The surface this binder covers on an OmpA family protein from Oligella is built from loops and parts of the neighbouring helices, and it mixes aromatic rings, small nonpolar residues and scattered charges. The binder is a helical minibinder of 75 residues.

Target sequence: MKKITYIGRLAVTSGFLLVLVGCANLRDVDHRWCAEEEVVAHHEVISLQADALFAFDGGTMDDMQLEGKKQLDNLAISLPEAYASIEHIVIEGHTDRLGAVQYNQRLSQVRAETVKSYLQQKGVNAPMTAVGYGASNPVSTGCIGTRATDELIKCLQVDRRVNVEVKGIKKE

Starting binder: SSLAFKYRLQRTKNIVKEFEENEEFDEETLEMLEEMIENTTEDIREEENISEEEREMLKTLEKLRKRVEELKEEL

Predicted complex (target, then binder):
Amino acid sequence: MKKITYIGRLAVTSGFLLVLVGCANLRDVDHRWCAEEEVVAHHEVISLQADALFAFDGGTMDDMQLEGKKQLDNLAISLPEAYASIEHIVIEGHTDRLGAVQYNQRLSQVRAETVKSYLQQKGVNAPMTAVGYGASNPVSTGCIGTRATDELIKCLQVDRRVNVEVKGIKKE
Amino acid sequence: SSLAFKYRLQRTKNIVKEFEENEEFDEETLEMLEEMIENTTEDIREEENISEEEREMLKTLEKLRKRVEELKEEL
């Protein structure tokens, strides 16, 4: 609803009233613009469980499981349907706190790179960055102890994840 | 349970392998590996009925303990 309107005298009001914002299409001397639409970028994080994406302690393409591939296939279809444009995607790898810091850092990086590569192969063409955070950003709460009991491994499952962070402009 | 012990054992094996391949020695990580091996060994031995699979895990844990000890001496 771009309107060309520029009104000099009366308050004009009407022109201003009719336009929510746009290019002035007037023959006036001034800078005659239609109202500018404010573009609002959307910021979305899709969290995928690492246990669904990869075989145990795996991170490479060969380690990807059928359920994980299905989730990424669905994501690769849904992103172009939801977004008019995607400015950037950040693929974040995360682990639980069990194990060595350096190992967790490397595993998380490899997993993020693999998810990035998979999405690219499936036609997601937006700029992507893959980053591993190891265990530095936990989301679990109330998971007590340092020994990897069944209960603790289960409690920490939510920390074992790959986040797909999308910034872009959604379709109306 | 056997699944938790497999988790701990496999992770320990992978960390040792990574350090051997990259020749990166970190005293803190080696101490963590020793603790993981010791705790896993203790937990398996405390079970009422130790399965044959768990007995094999104990043998593997002992080999890993010795290997970690050697790596600490190389620091």
């Amino acid at each position: 609803m771009k309107k060309i309107t520029y009104i000099g005298r009366l308050a004009v009001t009407s022109g201003f009233l009719l336009v929510l914002v746009g290019c002035a299409n007037l023959r006036d001397v001034d800078h005659r613009w239609c109202a500018e639409e404010e573009v609002v970028a959307h910021h979305e994080v899709i969290s995928l469980q690492a246990d669904a994406l990869f075989a145990f302690d795996g991170g490479t393409m060969d380690d990807m499981q059928l359920e994980g591939k299905k989730q990424l296939d669905n994501l690769a279809i849904s992103l172009p349907e939801a977004y008019a444009s995607i400015e950037h995607i950040v693929i974040e790898g995360h682990t639980d706190r069990l194990g060595a810091v350096q190992y967790n850092q490397r595993l998380s990086q490899v997993r993020a790179e693999t998810v990035k590569s998979y999405l690219q192969q499936k036609g997601v063409n937006a700029p992507m960055t893959a980053v591993g955070y190891g265990a530095s950003n936990p989301v679990s709460t109330g998971c007590i102890g340092t020994r990897a009991t069944d209960e603790l491994i289960k409690c920490l499952q939510v920390d074992r994840r790959v986040n797909v962070e999308v910034k872009g402009i959604k379709k109306e | 349970s056997s699944l938790a012990f497999k988790y701990r054992l496999q992770r320990t094996k992978n960390i040792v392998k990574e350090f051997e391949e990259n020749e990166e020695f970190d005293e803190e990580t080696l101490e963590m590996l020793e603790e993981m091996i010791e705790n896993t060994t203790e937990d398996i031995r405390e079970e009422e009925n130790i399965s044959e699979e768990e007995r094999e895990m104990l043998k593997t844990l002992e080999k890993l303990r010795k290997r970690v000890e050697e790596l600490k001496e190389e620091l």

Target Phe56 and Asp57 form one patch, the stretch from Leu98 to Arg106 another, and Thr146 to Lys154 a third. All structures and outcomes here are computed, with no experiment behind them. Each round makes substitutions in the parent, the best design so far.

## Round 1

Do binder substitutions Arg8 to Trp, Gln10 to Leu and Ile15 to Tyr deserve priority? No, predicted binding falls. In the parent, Arg8 lies against target Ala148, Gln10 against Phe56, and Ile15 against Ala100 and Tyr103. Larger rings may crowd this face, but the variant cannot be placed reliably.

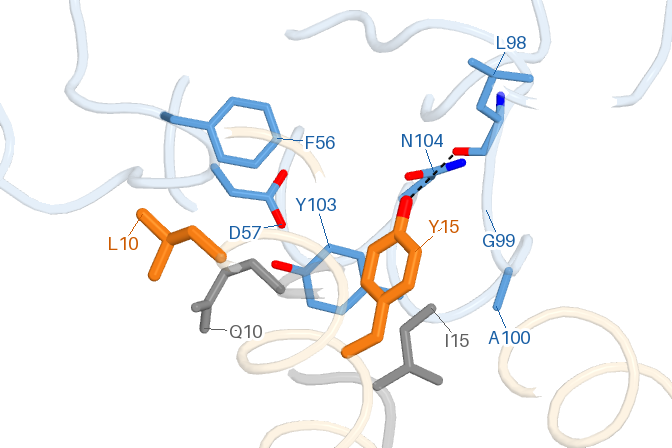
Ile15 to Tyr and Gln10 to Leu, with old side chains gray, new ones orange, and target residues, including Phe56 and Tyr103, blue. These views use one predicted model apiece and draw its polar contacts as dashes; the description keeps to bonds found in a majority of the models.

## Round 2

How does a binder with Leu3 to Ile, Ala4 to Ser and Asp43 to Ser stack up against the parent? It falls behind in predicted binding. Ala4 originally nestles against target Thr149 and Asp150, while Asp43 forms a salt bridge with target Arg147. Serine cannot supply that charge, though without a dependable pose the cause stays open.

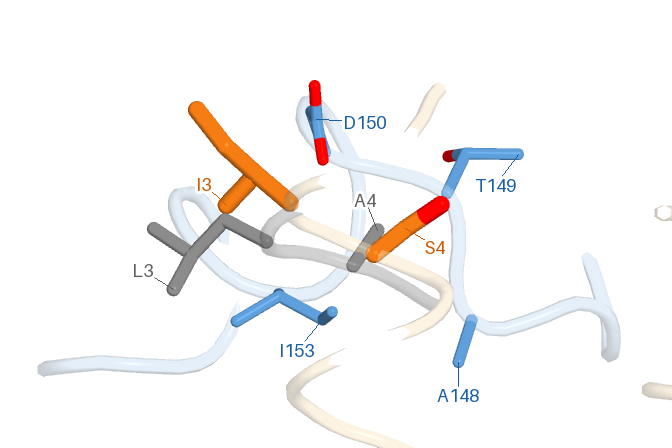
Ala4 to Ser and Leu3 to Ile beside target Thr149, Asp150 and Ile153.

## Round 3

Could Arg8 to Phe boost the binder's affinity? No, it is predicted to reduce it. Arg8 sits near target Arg147, so removing its charge might seem helpful, yet the variant finds no convincing pose. A flexible polar chain may suit the spot beside target Ala148 better than a rigid ring.

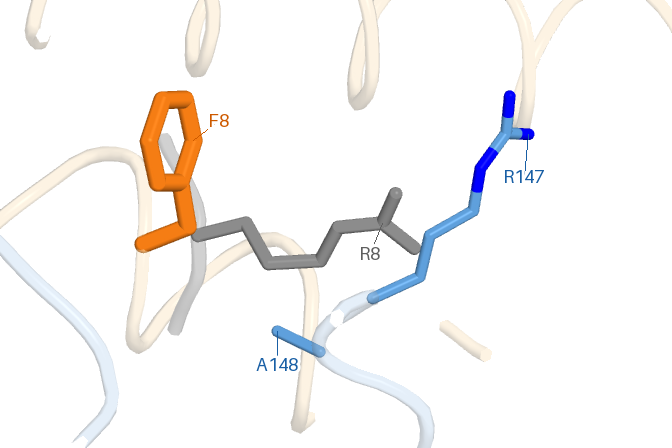
Arg8 to Phe beside target Arg147 and Ala148.

## Round 4

Would Asn14 to Asp, Glu18 to Asp and Asp43 to Arg strengthen the binder's grip? No, the modelled grip weakens. The original residues pair with target Asp57, Arg106 and Arg147, respectively. The substitutions would set like charges together at two sites and shorten the acid at the other, plausible costs that the uncertain pose cannot confirm.

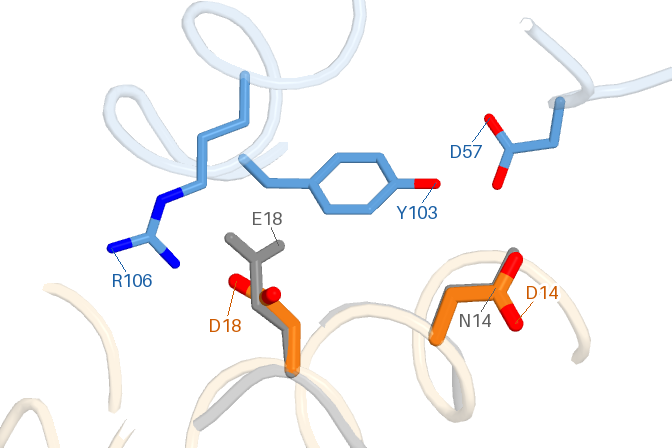
Asn14 to Asp and Glu18 to Asp, laid onto the parent's pose, with target Asp57, Tyr103 and Arg106.

## Round 5

Which way does affinity move with binder Gln10 to Trp, Asn14 to Ile and Glu42 to Asn? Downward, by prediction. Isoleucine cannot keep Asn14's hydrogen bond to target Asp57, nor asparagine Glu42's salt bridge to target Arg147. Either loss, or the bulky tryptophan, could matter, and no trustworthy pose emerges.

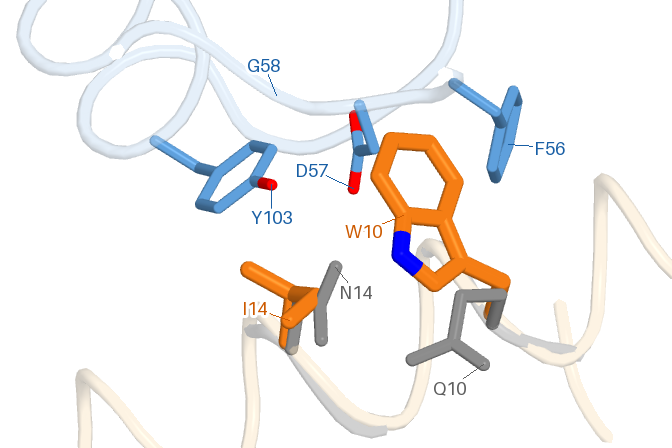
Gln10 to Trp and Asn14 to Ile, laid onto the parent's pose, with target Phe56, Asp57 and Tyr103.

## Round 6

Is a binder with Arg8 to Gln, Arg11 to Glu and Met32 to Arg worth prioritizing? No, computed binding drops. Arg11 forms a salt bridge with target Asp57, which glutamate would probably repel, and Met32 covers target Gly99 and Ala100, which offer arginine no countercharge. These are inferences from the parent, since the variant's placement is uncertain.

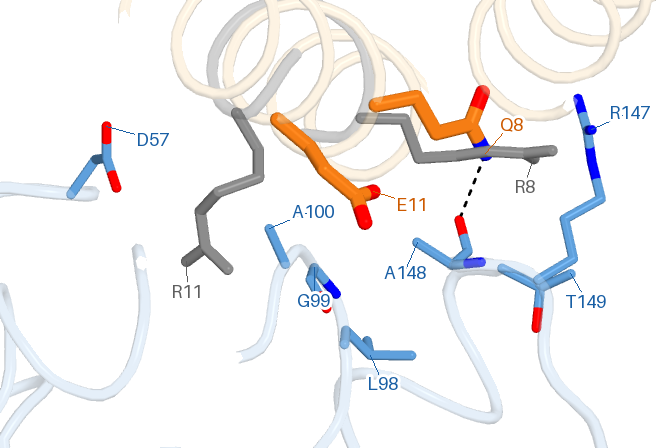
Arg11 to Glu and Arg8 to Gln near target Asp57, Leu98 and Arg147.

## Round 7

How does binder Phe19 to Tyr compare with the parent? Predicted binding is roughly level. Phe19 only grazes target Gln102, and tyrosine finds no lasting partner. Binder Ile15 also slips off target Ala100, apparently at little cost.

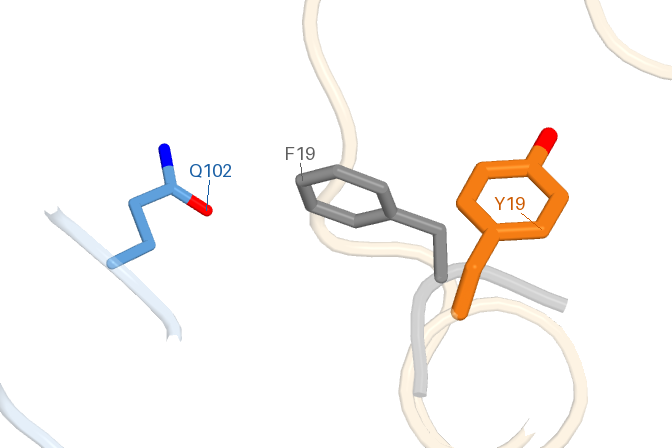
Phe19 to Tyr near target Gln102.

## Round 8

Could binder Asn39 to Tyr boost binding? No, it is expected to stay level. The ring still rests on target Arg147 but gives up asparagine's hydrogen bond. Binder Arg8 gains a hydrogen bond to the backbone of target Ala148, and binder Thr29 replaces Ile15 against target Ala100, so gains and losses may cancel.

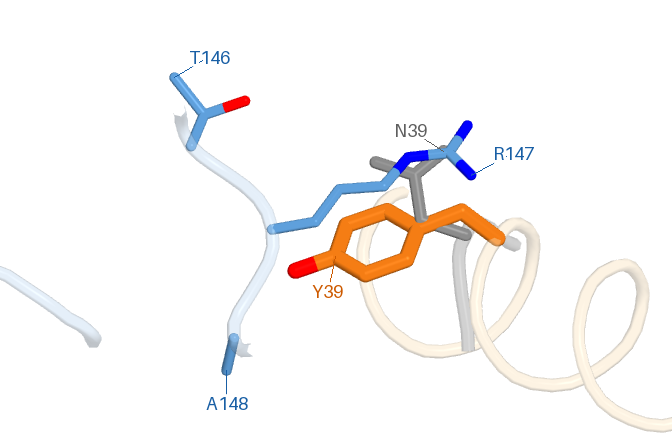
Asn39 to Tyr beside target Thr146, Arg147 and Ala148.

## Round 9

Would Leu3 to Ile, Ile15 to Gln and Asp43 to Ala tighten the binder's hold? No, the predicted hold loosens, and the starting design remains the parent. Glutamine puts a polar group where Ile15 meets target Ala100 and Tyr103, and alanine removes a salt bridge to target Arg147. Either could hurt, but there is no reliable pose to inspect.

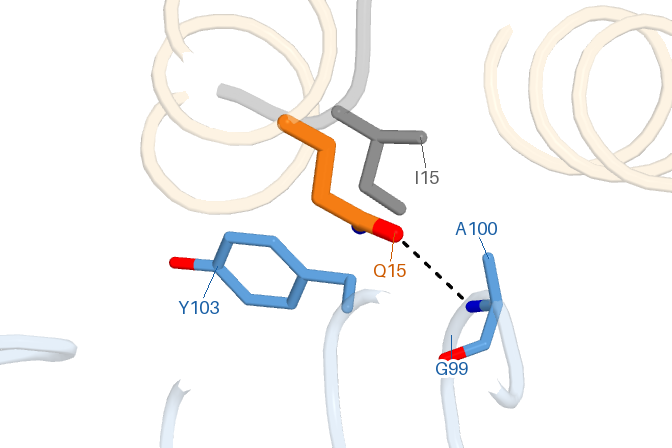
Ile15 to Gln near target Gly99, Ala100 and Tyr103.

## Round 10

In which direction does binder Glu18 to Phe move affinity? Sharply upward in the prediction, and this variant becomes the parent. Glutamate lies against target Tyr103 and forms a salt bridge with Arg106. Phenylalanine touches both and reaches Gln102 as well. Binder Ile15 moves from target Ala100 to Gly99, and binder Phe19 takes up Ala100.

The salt bridges from binder Glu18 and Glu24 to target Arg106 both disappear. Exposed ion pairs compete with water, so covering this patch with a nonpolar ring is plausibly worth more.

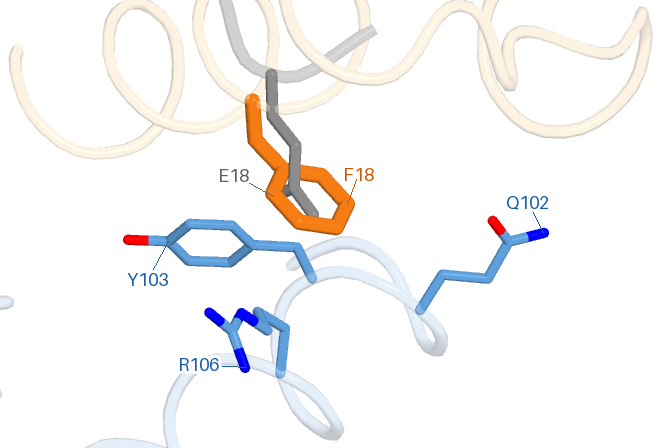
Glu18 to Phe beside target Gln102, Tyr103 and Arg106.

## Round 11

Should a binder with Phe18 to Trp, Phe19 to Lys and Asn39 to Asp get priority? No, predicted binding declines. Trp18 keeps target Tyr103 and Arg106 but loses Gln102, and Lys19 lets go of Ala100 and Gln102. Asp39 gains a salt bridge to target Arg147 while binder Glu42 loses one, so the variant seems to shed packing for no net return.

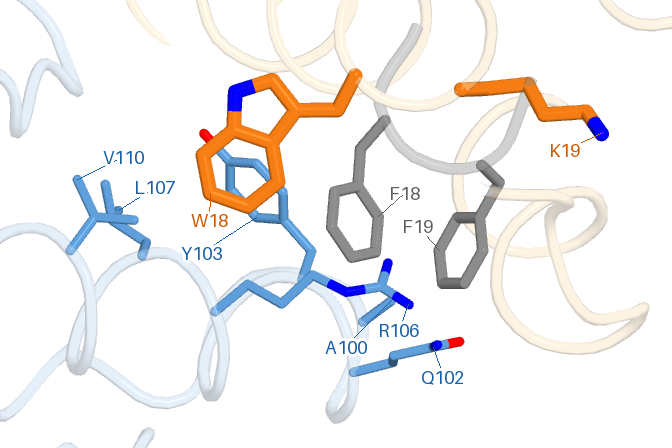
Phe18 to Trp and Phe19 to Lys near target Ala100, Gln102, Tyr103 and Arg106.

## Round 12

How does binder Gln10 to Phe stack up against the parent? It comes out ahead in predicted binding and is carried forward. Both side chains meet target Phe56, but a ring probably makes the better partner for another ring.

The pose also shifts, which may contribute. Binder Leu3 settles against target Asp150 and Ile153, and binder Arg8 moves away from target Arg147, although binder Tyr7 loses its hydrogen bond to target Asp96.

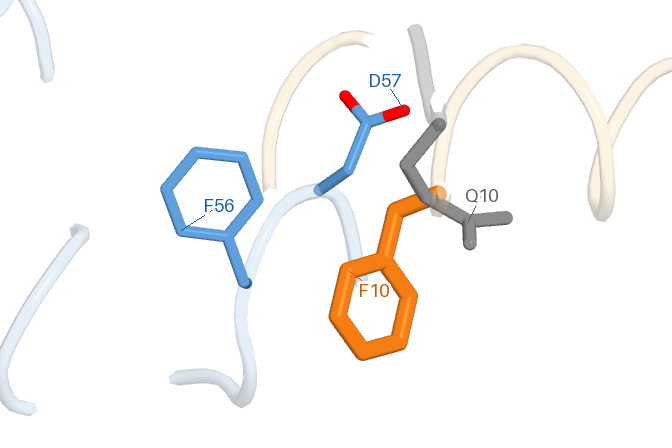
Gln10 to Phe beside target Phe56 and Asp57.

## Round 13

Could binder Arg11 to Lys raise affinity? No, computed binding stays about level, and the parent is kept. Lysine preserves the salt bridge to target Asp57, leaning on that residue instead of Tyr103. The positive charge appears to matter more than the group carrying it.

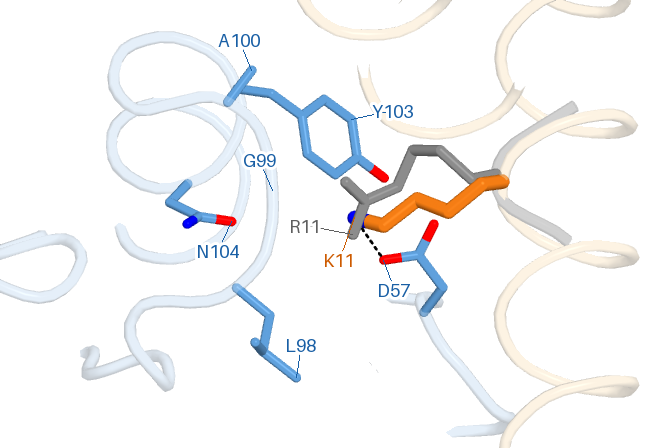
Arg11 to Lys near target Asp57 and Tyr103.

## Round 14

Would Glu35 to Trp strengthen the binder's grip? No, the modelled grip weakens greatly. Glu35 touches target Ala100 and hydrogen bonds to the backbone of Val101. Tryptophan covers Gly99 and Ala100 but loses that bond. Binder Tyr7 also loses its bond to the backbone of target Gly99, and binder Phe18 leaves target Tyr103. Bulk seems a poor replacement for polar groups that satisfy this backbone.

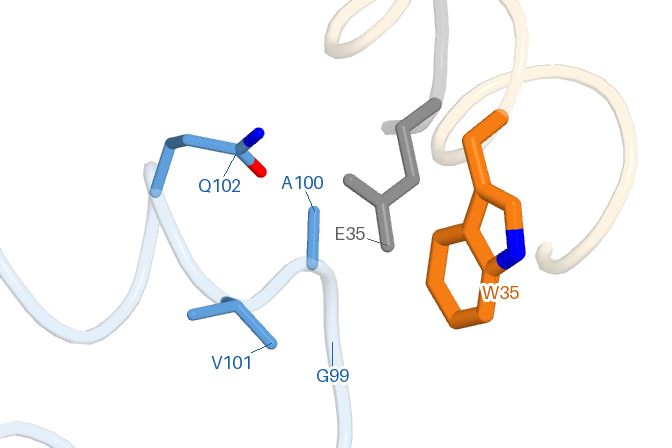
Glu35 to Trp beside target Gly99, Ala100 and Val101.

## Round 15

Where does affinity go with binder Arg11 to Lys, Thr29 to Glu and Asn39 to Tyr? Upward, by prediction, and all three pass into the new parent. Lys11 keeps the salt bridge to target Asp57, while Glu29 only brushes target Arg106, to which Thr29 hydrogen bonds. Asn39 hardly reaches the target in the outgoing parent, but Tyr39 lies on Leu98 and Gly99 and hydrogen bonds to the backbones of Gly99 and Thr146. Binder Arg8 and Asp43 gain bonds to the backbone of target Ala148.

Lys11 and Tyr39 are each neutral alone, though the test of Tyr39 precedes the shift in pose. The shifted pose may suit tyrosine better, but no single substitution can take the credit.

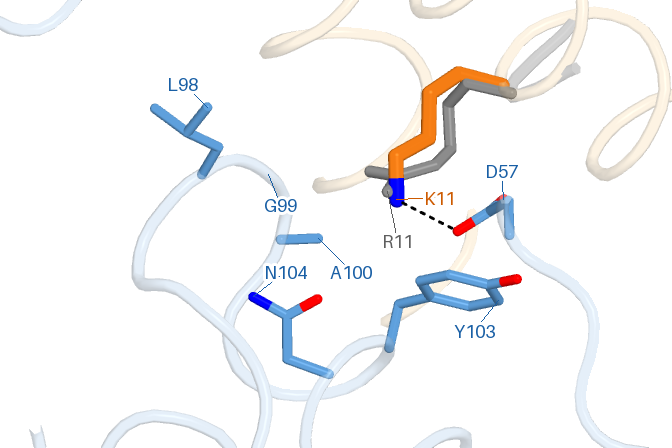
Arg11 to Lys with target Asp57, Leu98 and Tyr103.

## Round 16

Do binder Asn14 to Leu, Phe18 to Glu and Tyr39 to His merit priority? No, predicted binding falls steeply. Leu14 touches target Tyr103 but forfeits hydrogen bonds to it and Asp57. His39 retains only a contact with target Gly99, without either backbone bond. Glu18 regains its salt bridge to target Arg106 at the price of the ring, a trade that round 10 suggests is poor, although the three effects cannot be separated.

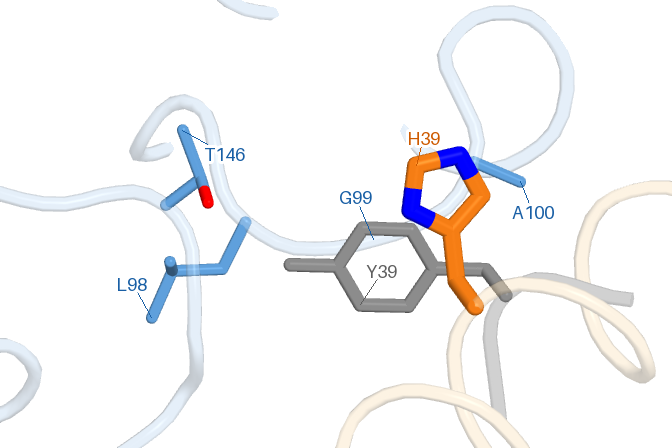
Tyr39 to His beside target Leu98, Gly99 and Thr146.

## What the target wants

The best design comes from round 15 and is predicted to bind far better than the start. It carries Gln10 to Phe, Arg11 to Lys, Glu18 to Phe, Thr29 to Glu and Asn39 to Tyr.

Final binder: SSLAFKYRLFKTKNIVKFFEENEEFDEEELEMLEEMIEYTTEDIREEENISEEEREMLKTLEKLRKRVEELKEEL

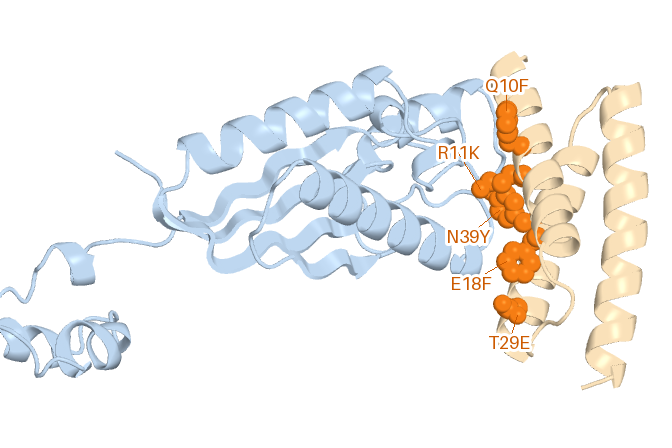
The final complex, with the target pale blue, the binder pale orange, and side chains that differ from the start as orange spheres.

On the binder's first helix, the predictions favor phenylalanine at 18, against target Arg106, and at 10, against target Phe56. Each is supported by a single substitution. They also favor a positive charge at 11 and a neutral hydrogen-bonding group at 14 for target Asp57, though position 14 is changed only in combinations. Binder Leu3 and Tyr7 add packing around target Ile153.

On the second helix, the predictions favor side chains that bond to the target's backbone: glutamate at 35 and, less certainly, tyrosine at 39 and aspartate at 43. Binder Met32 and Met36 supply nonpolar cover for target Tyr103.

The predictions argue against phenylalanine at binder position 8, tryptophan at 35 and an acid at 18. More tentatively, they discourage placing like charges opposite target Asp57 or Arg147.